The target is Cilia/flagella-associated protein 20/WDR90/C3orf67 from Glomeromycetes, or possibly one domain of it.

Target sequence: MVIEINSPDIKSTYITCPSQLNRTLGIKLPILVLIVKNVKKYFTFEVQIMDDKNIKRRFRASNFQTSTRVKSYICTMPLRMDEGWNQIQFNLADFTRRAFSTNYVETLRVQIHANCRLRRVYFADRVYAEDELPPEMKLWLPEEKKDEGEQKGQK

Starting minibinder sequence: GEEEEEELKKLIKEVEKALEEAAKKGDPDVFTLLLLLNILKGALSGKSGVKNAEVKFEFKGKSYSLDLAKVKFKKQ

This is the structural model for those sequences.
């Protein structure tokens, strides 16, 4: 399954989960994983977490950000993306400790901006190398998409 | 139109069922399905966080295109 989000207005165009502002996810697993295609456009995602001081903190990652900037309630950081499909593993526990000197408790919200192609978004208990994943969870990415075909159906 | 709204409601129910099944077996697609469900419910209620956007996705072998500014539902 691939979800595409297309818009000329990247600042105001995003998917937020949960969609209701008064609700939260409550996900304890500390590793956020995105399988996302680099479409050679600006890409941003944001995750809001709760820490052990009961403070909501946000991480914003963008492929147009050049350096990490930490403020009281938000950490903005660069996102390196190679050509094609990328597996981005975001260790929320590690980033919370490093950015805010506090401990991760849970994820409250995930927000993903246009423009992007998302194959999968999930949470994990640790960072896995690709050869450690069960076969059903392995990153299914064509090495290169040339003349083979395209996104018609699954691979 | 009302026909498009009914098709969207039907699709939402199918995605909800797939989400429940995925959650029972710890399927890695649980959150991706939840994300899709949030998109569809936002489109139905008119309270989408996505303006002037086209969202395309595949579900159970069918391709869909959703114009969130107009709550328009197309099969691709």

All structures and changes in binding come from computationally assessing predicted interfaces; none is measured.

## Candidate 1: F73V

Binder F73, in the third strand, has no lasting contact with the target. Valine is predicted to be tolerated, and the starting design remains the reference, the best so far. V73 also stays clear of the target, which probably explains why losing the ring matters little.

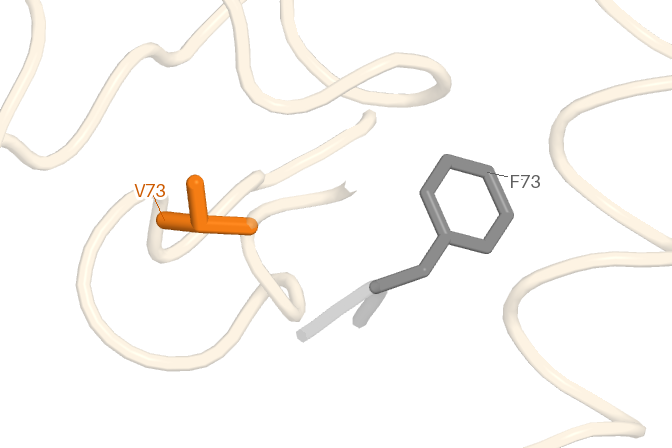
F73V, with the old binder overlaid on the new pose, the old side chain gray and the new orange; target residues, blue in close-ups, are too distant to appear here. Only one of the repeated predictions is pictured each time, with dashes for its possible hydrogen bonds; the text follows the consensus of the predictions, so the two can differ.

## Candidate 2: G49S + F57I

Binder loop residue G49 grazes target S12 and Y14, while F57, in the binder's first strand, rests against target I3. The pair ranks higher and becomes the reference.

S49 lies against target Y14 and hydrogen-bonds to its backbone, plausibly anchoring the loop. I57 only brushes target V2, and binder L36 now meets target I3. Binder P28 and T32 gain contact with target Y122 and R120, respectively, while binder N38 loses contact with target C17 and the S19 backbone. This comparison cannot divide the credit between the mutations.

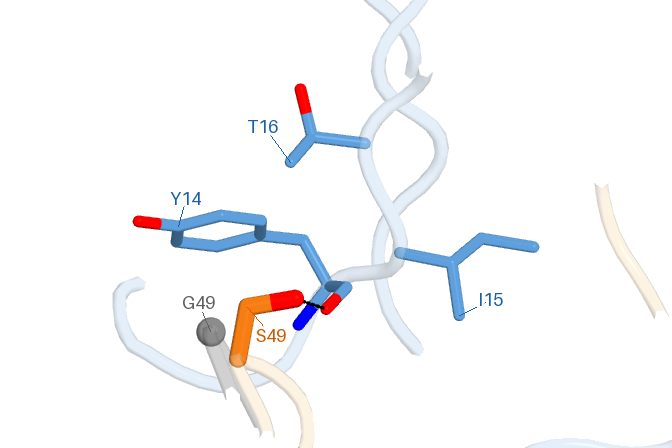
G49S beside target Y14, I15 and T16.

## Candidate 3: L35P

L35, in the binder's second helix, sits against target I15 and V121. Proline is predicted to be severely damaging and is dropped. No reliable bound arrangement emerges. Proline lacks the amide hydrogen needed for helical hydrogen bonding, so it likely distorts the helix as well as removing leucine's hydrophobic contacts.

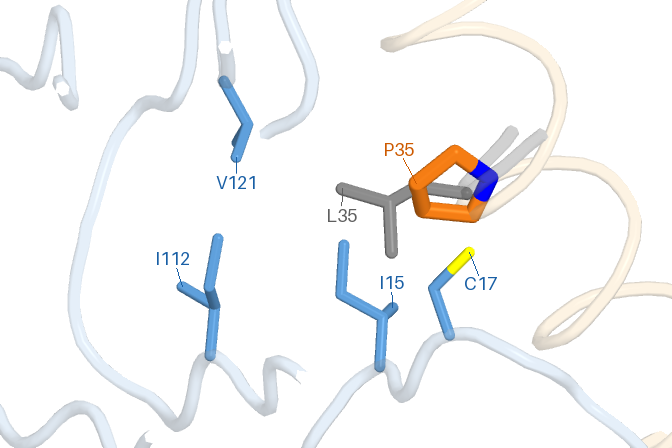
L35P with target I15, C17, I112 and V121.

## Candidate 4: E58T + F59H

In the binder's first strand, E58 lies against target V2 and pairs with its backbone, and F59 touches target M1. This candidate is a far poorer predicted binder, so the reference stands. Its placement on the target is too uncertain to read contacts from. Polar histidine may suit the methionine less than phenylalanine does, but either mutation could be responsible.

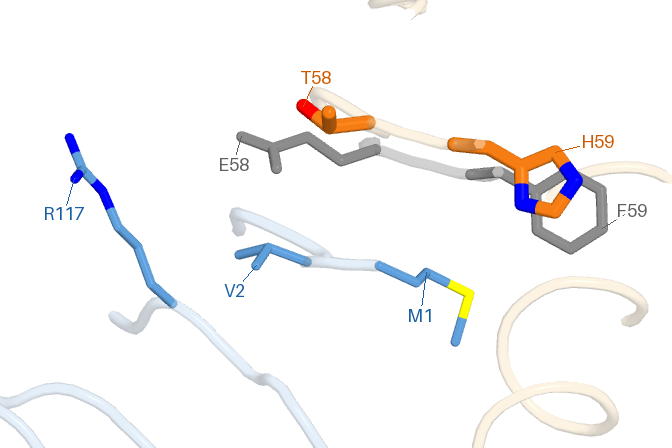
E58T + F59H near target M1, V2 and R117.

## Candidate 5: F59M

Binder F59, the ring against target M1, now changes alone. Methionine ranks lower and is not kept. It still reaches M1, but packing is lost between binder E58 and target V2, and between binder I39 and target I3. New hydrogen bonds from binder N38 to target S19 do not compensate. A rigid ring may seat this end of the strand better than a flexible chain.

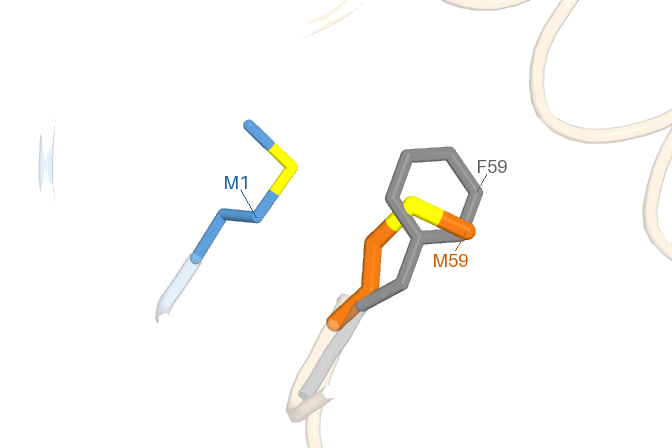
F59M next to target M1.

## Candidate 6: E54I

Binder E54, in the first strand, pairs backbone to backbone with target N6. Isoleucine is predicted to be advantageous and joins the reference. The pairing persists, and binder I39 loses its contact with target I3, so the contacts do not explain the gain. Isoleucine's β-branched side chain favors extended backbones and may steady the strand.

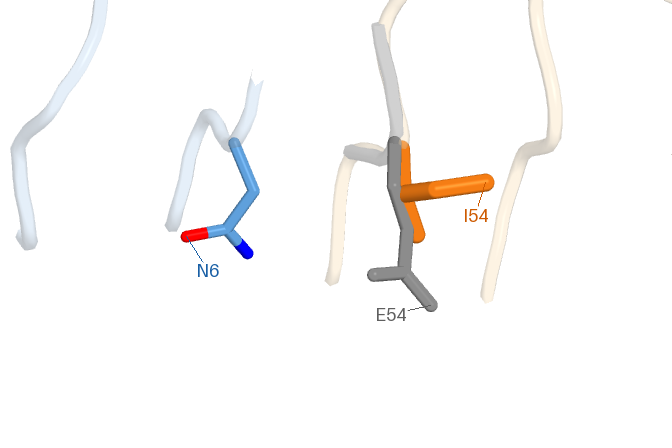
E54I alongside target N6.

## Candidate 7: P28K + V50M

Both positions lie in binder loops, P28 against target Y122 and V50 against target I15. The result is a better predicted binder, and both mutations carry forward.

K28 keeps the Y122 contact, while M50 lies across target T13 and Y14. Binder K51 loses its backbone hydrogen bond to target T13, and binder V55 leaves target I5. Methionine's longer reach may help, and lysine's hydrocarbon stem can stand in for proline against a ring, but neither effect is isolated.

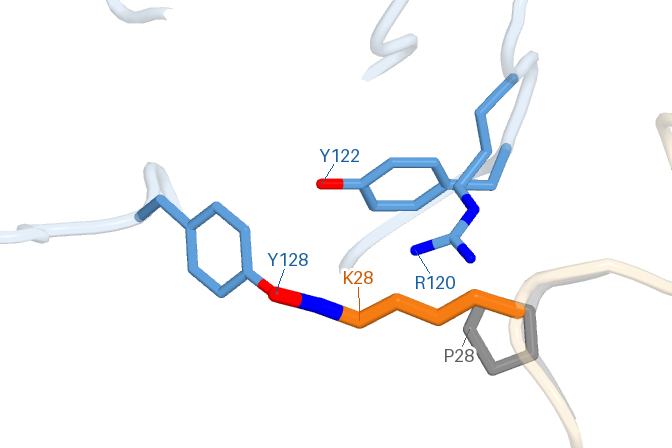
P28K with target R120, Y122 and Y128.

## Candidate 8: D29E + F31Y

In the binder's second helix, D29 forms a salt bridge with target R120, and F31 nestles among target C17, L25, I27, V110, V121 and F123. The candidate ranks far lower and is discarded.

E29 only skims target M1 and R120, without the salt bridge. Y31 touches target Y122 and F123, having left most of the hydrophobic pocket. Binder M50 gains target I15, to little apparent benefit. The pocket probably disfavors a buried hydroxyl, and the longer acid may misplace its charge; either could account for the drop.

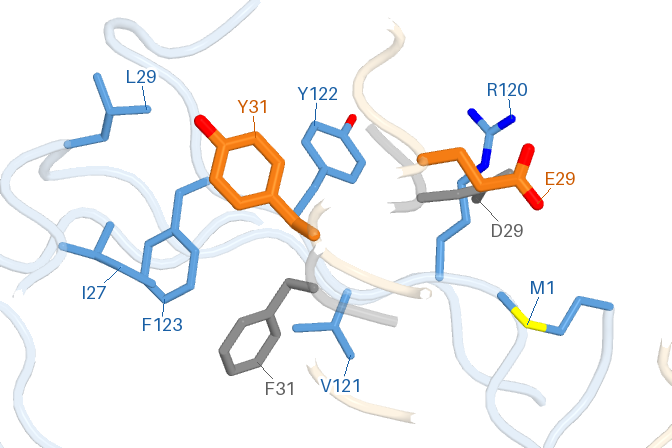
D29E + F31Y among target residues including I27, R120, V121, Y122 and F123.

## Candidate 9: I57F

Binder I57, in faint contact with target V2, reverts to the starting phenylalanine. The reversion is predicted to be damaging, so I57 stays. F57 regains target I3 and binder N38 meets target C17, but binder M50 loses target T13 and binder F59 loses target M1. The ring may win its own contact by displacing others. In this background, isoleucine is favored in its own right.

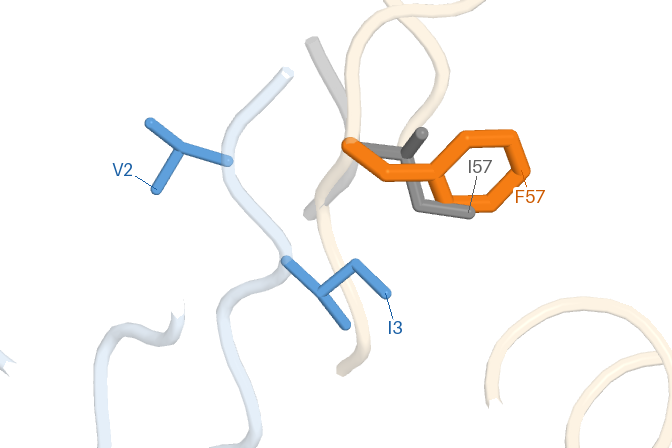
I57F beside target V2 and I3.

## Candidate 10: E58D

Binder E58 leans on target V2 and hydrogen-bonds with its backbone. Aspartate ranks about level, leaving the reference unchanged. D58 preserves the backbone pairing without the packing, which suggests that the pairing matters more here than side-chain length.

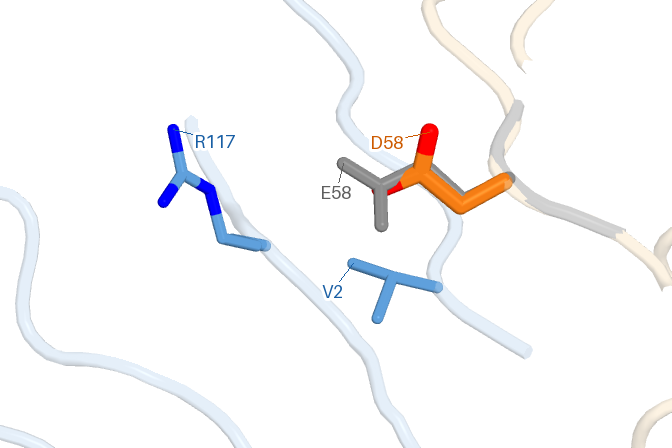
E58D near target V2 and R117.

## Candidate 11: L36F + E58K

Binder L36, in the second helix, contacts target I3, and binder E58 pairs with target V2. Together the mutations make a much poorer predicted binder, and neither is retained.

Yet contacts are added: F36 touches target M1 as well as I3, K58 keeps V2 and forms a salt bridge with target E150, and binder N38 bonds to the backbone of target T16. These gains do not explain the result. The ring may crowd the interface, or lysine may be unfavorable near positively charged target R117.

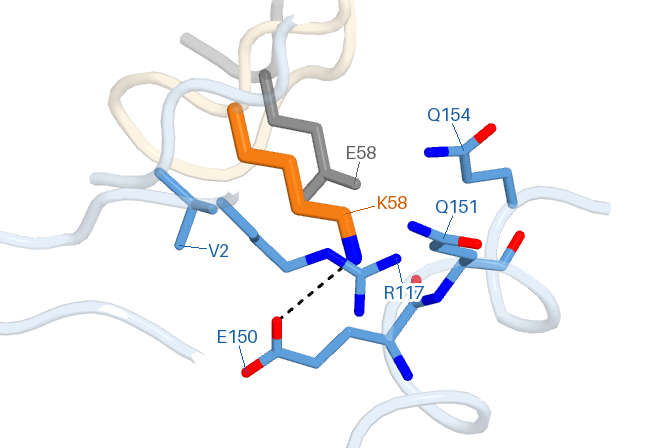
E58K with target V2, R117, E150, Q151 and Q154.

## Candidate 12: K56D + F59Q

Binder K56, in the first strand, lies along target E4 and pairs with its backbone; binder F59 covers target M1. The combination is predicted to be strongly damaging and is set aside. D56 keeps the pairing but puts a negative charge close to E4, while Q59 offers M1 a polar amide in place of a ring. Repulsion and poorer hydrophobic packing may both contribute.

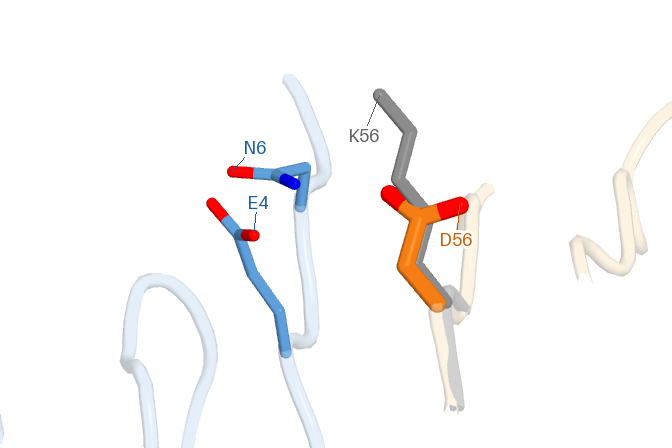
K56D beside target E4 and N6.

## Candidate 13: L33A + L35S

On the binder's second helix, L33 touches target M1, and L35 fits against target I15, C17 and V121. This candidate ranks far below the reference, which holds. The prediction yields no dependable complex. Shortening both leucines presumably strips away needed hydrophobic surface, though their separate contributions are unknown.

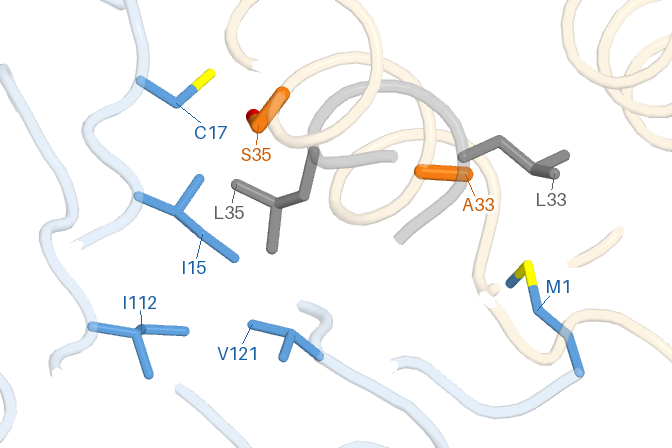
L33A + L35S overlaid on the earlier design's pose, with target M1, I15, C17, I112 and V121.

## Candidate 14: I39F + K56R

Binder I39, in the second helix, meets target I15, and binder K56 pairs with target E4. Predicted binding is much poorer, so both original residues stay.

F39 still touches I15, R56 adds a salt bridge to its existing contacts with E4, and binder N38 gains hydrogen bonds to target S19. Nothing in these contacts accounts for the loss. Phenylalanine may be too bulky here, but a cost from arginine cannot be excluded.

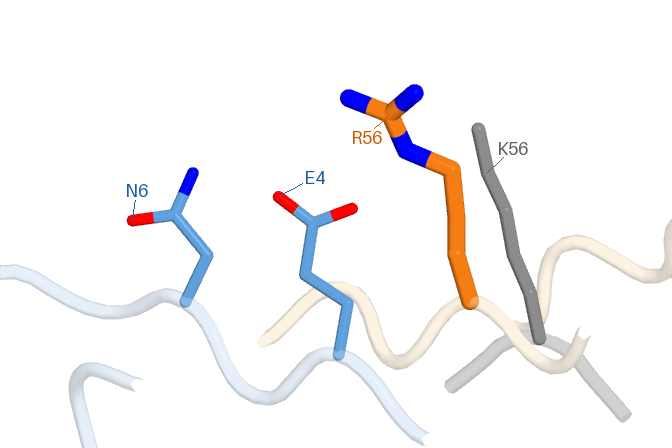
K56R alongside target E4 and N6.

## Candidate 15: A53L

A53, in the loop before the binder's first strand, makes glancing contact with target N6, S7 and T13. Leucine ranks much lower and is rejected.

L53 presses against target I5, S7, T13, Y14 and I15, and binder N38 gains contacts with target C17 and S19. However, binder M50 loses target T13 and Y14, and binder L35 loses target V121. The larger side chain likely acts as a wedge, lifting established contacts away.

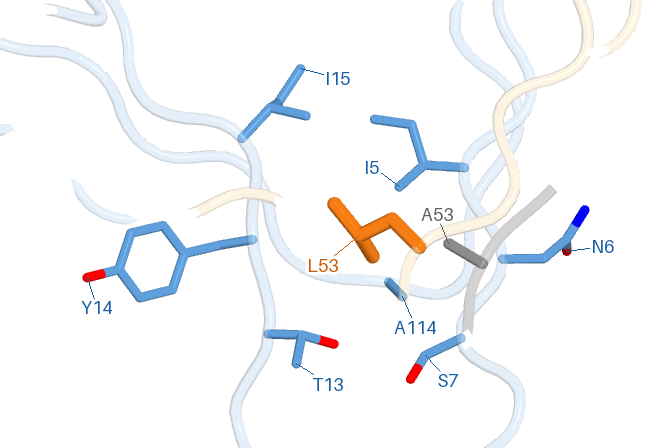
A53L among target residues including I5, S7, T13, Y14 and I15.

## Candidate 16: V71K

Binder V71, in the third strand, makes no persistent target contact. Lysine is predicted to be advantageous, and this candidate becomes the reference. K71 does not engage the target either, so the contacts offer no explanation. An indirect effect on the binder's fold or surface charge is possible.

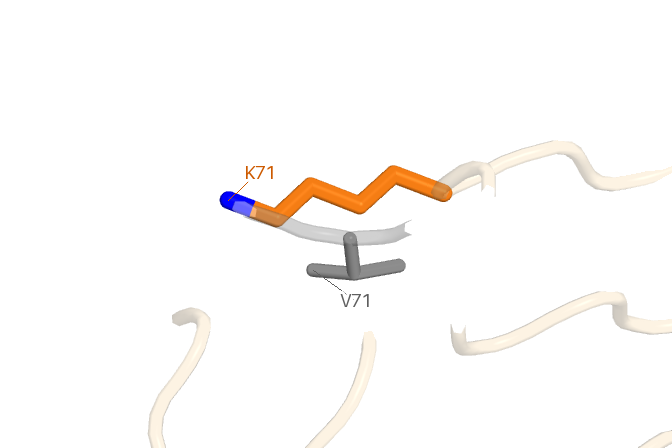
V71K, with no target residue near enough to draw.

## Candidate 17: A23L

A23, in the binder's first helix, has no stable partner on the target. Leucine is predicted to be tolerated, with no clear gain, and is not adopted. L23 likewise forms no lasting contact, so its extra bulk probably falls outside the interface.

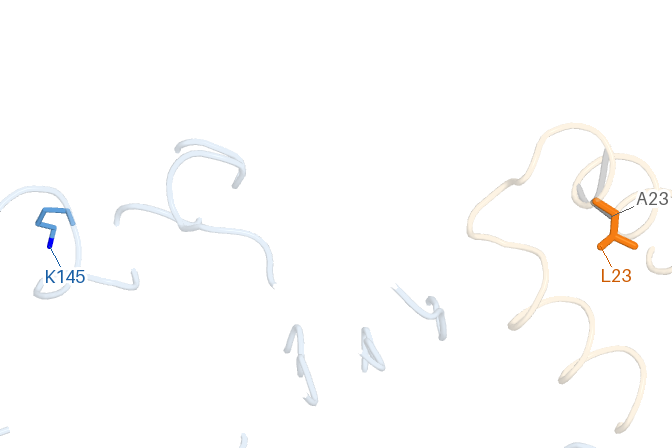
A23L with target K145.

## The final design

Candidate 16 is the best overall. It carries P28K + G49S + V50M + E54I + F57I + V71K and ranks far higher than the start, with a confidently predicted interface.

Final sequence: GEEEEEELKKLIKEVEKALEEAAKKGDKDVFTLLLLLNILKGALSGKSSMKNAIVKIEFKGKSYSLDLAKKKFKKQ

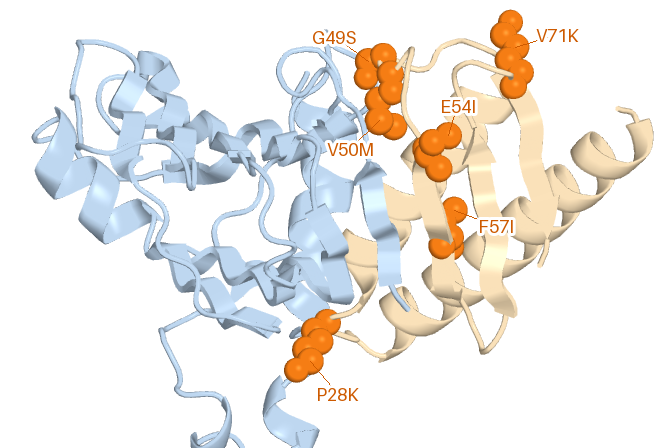
The final complex, with the target pale blue, the binder pale orange and side chains that differ from the start as orange spheres.

## What this target wants from a binder

The predictions favor a hydrophobic helix beside a strand that extends the target's sheet. On the binder helix, F31 fills the pocket around target I27, V110 and F123, while aliphatic L33, L35, L36 and I39 cover target M1, I3, I15, C17 and V121. Binder D29 supplies a short acid for target R120, and binder T32 hydrogen-bonds to the backbone of target V121.

Along the strand, binder positions 54, 56 and 58 pair with the backbones of target N6, E4 and V2. The favored pattern is isoleucine at 54 and 57, lysine at 56, either acid at 58 and phenylalanine at 59. In the final model, binder E58 also forms a salt bridge with target R117. The preceding binder loop does well with serine at 49 and methionine at 50 against target Y14, and a small residue at 53. Support for S49, M50 and K28 comes only from paired mutations, and K71 is favored for reasons that remain unclear.

The predictions argue directly against proline at binder position 35, leucine at 53, phenylalanine at 57 and methionine at 59. With less certainty, paired mutations warn against a longer acid at 29, a hydroxyl on the ring at 31, small residues at 33 and 35, aromatics at 36 or 39, an acid at 56 and polar residues at 59. Extra contacts alone are a poor guide, since several candidates gain hydrogen bonds or salt bridges yet rank lower. The predictions favor side chains that let helix, loop and strand all stay seated together.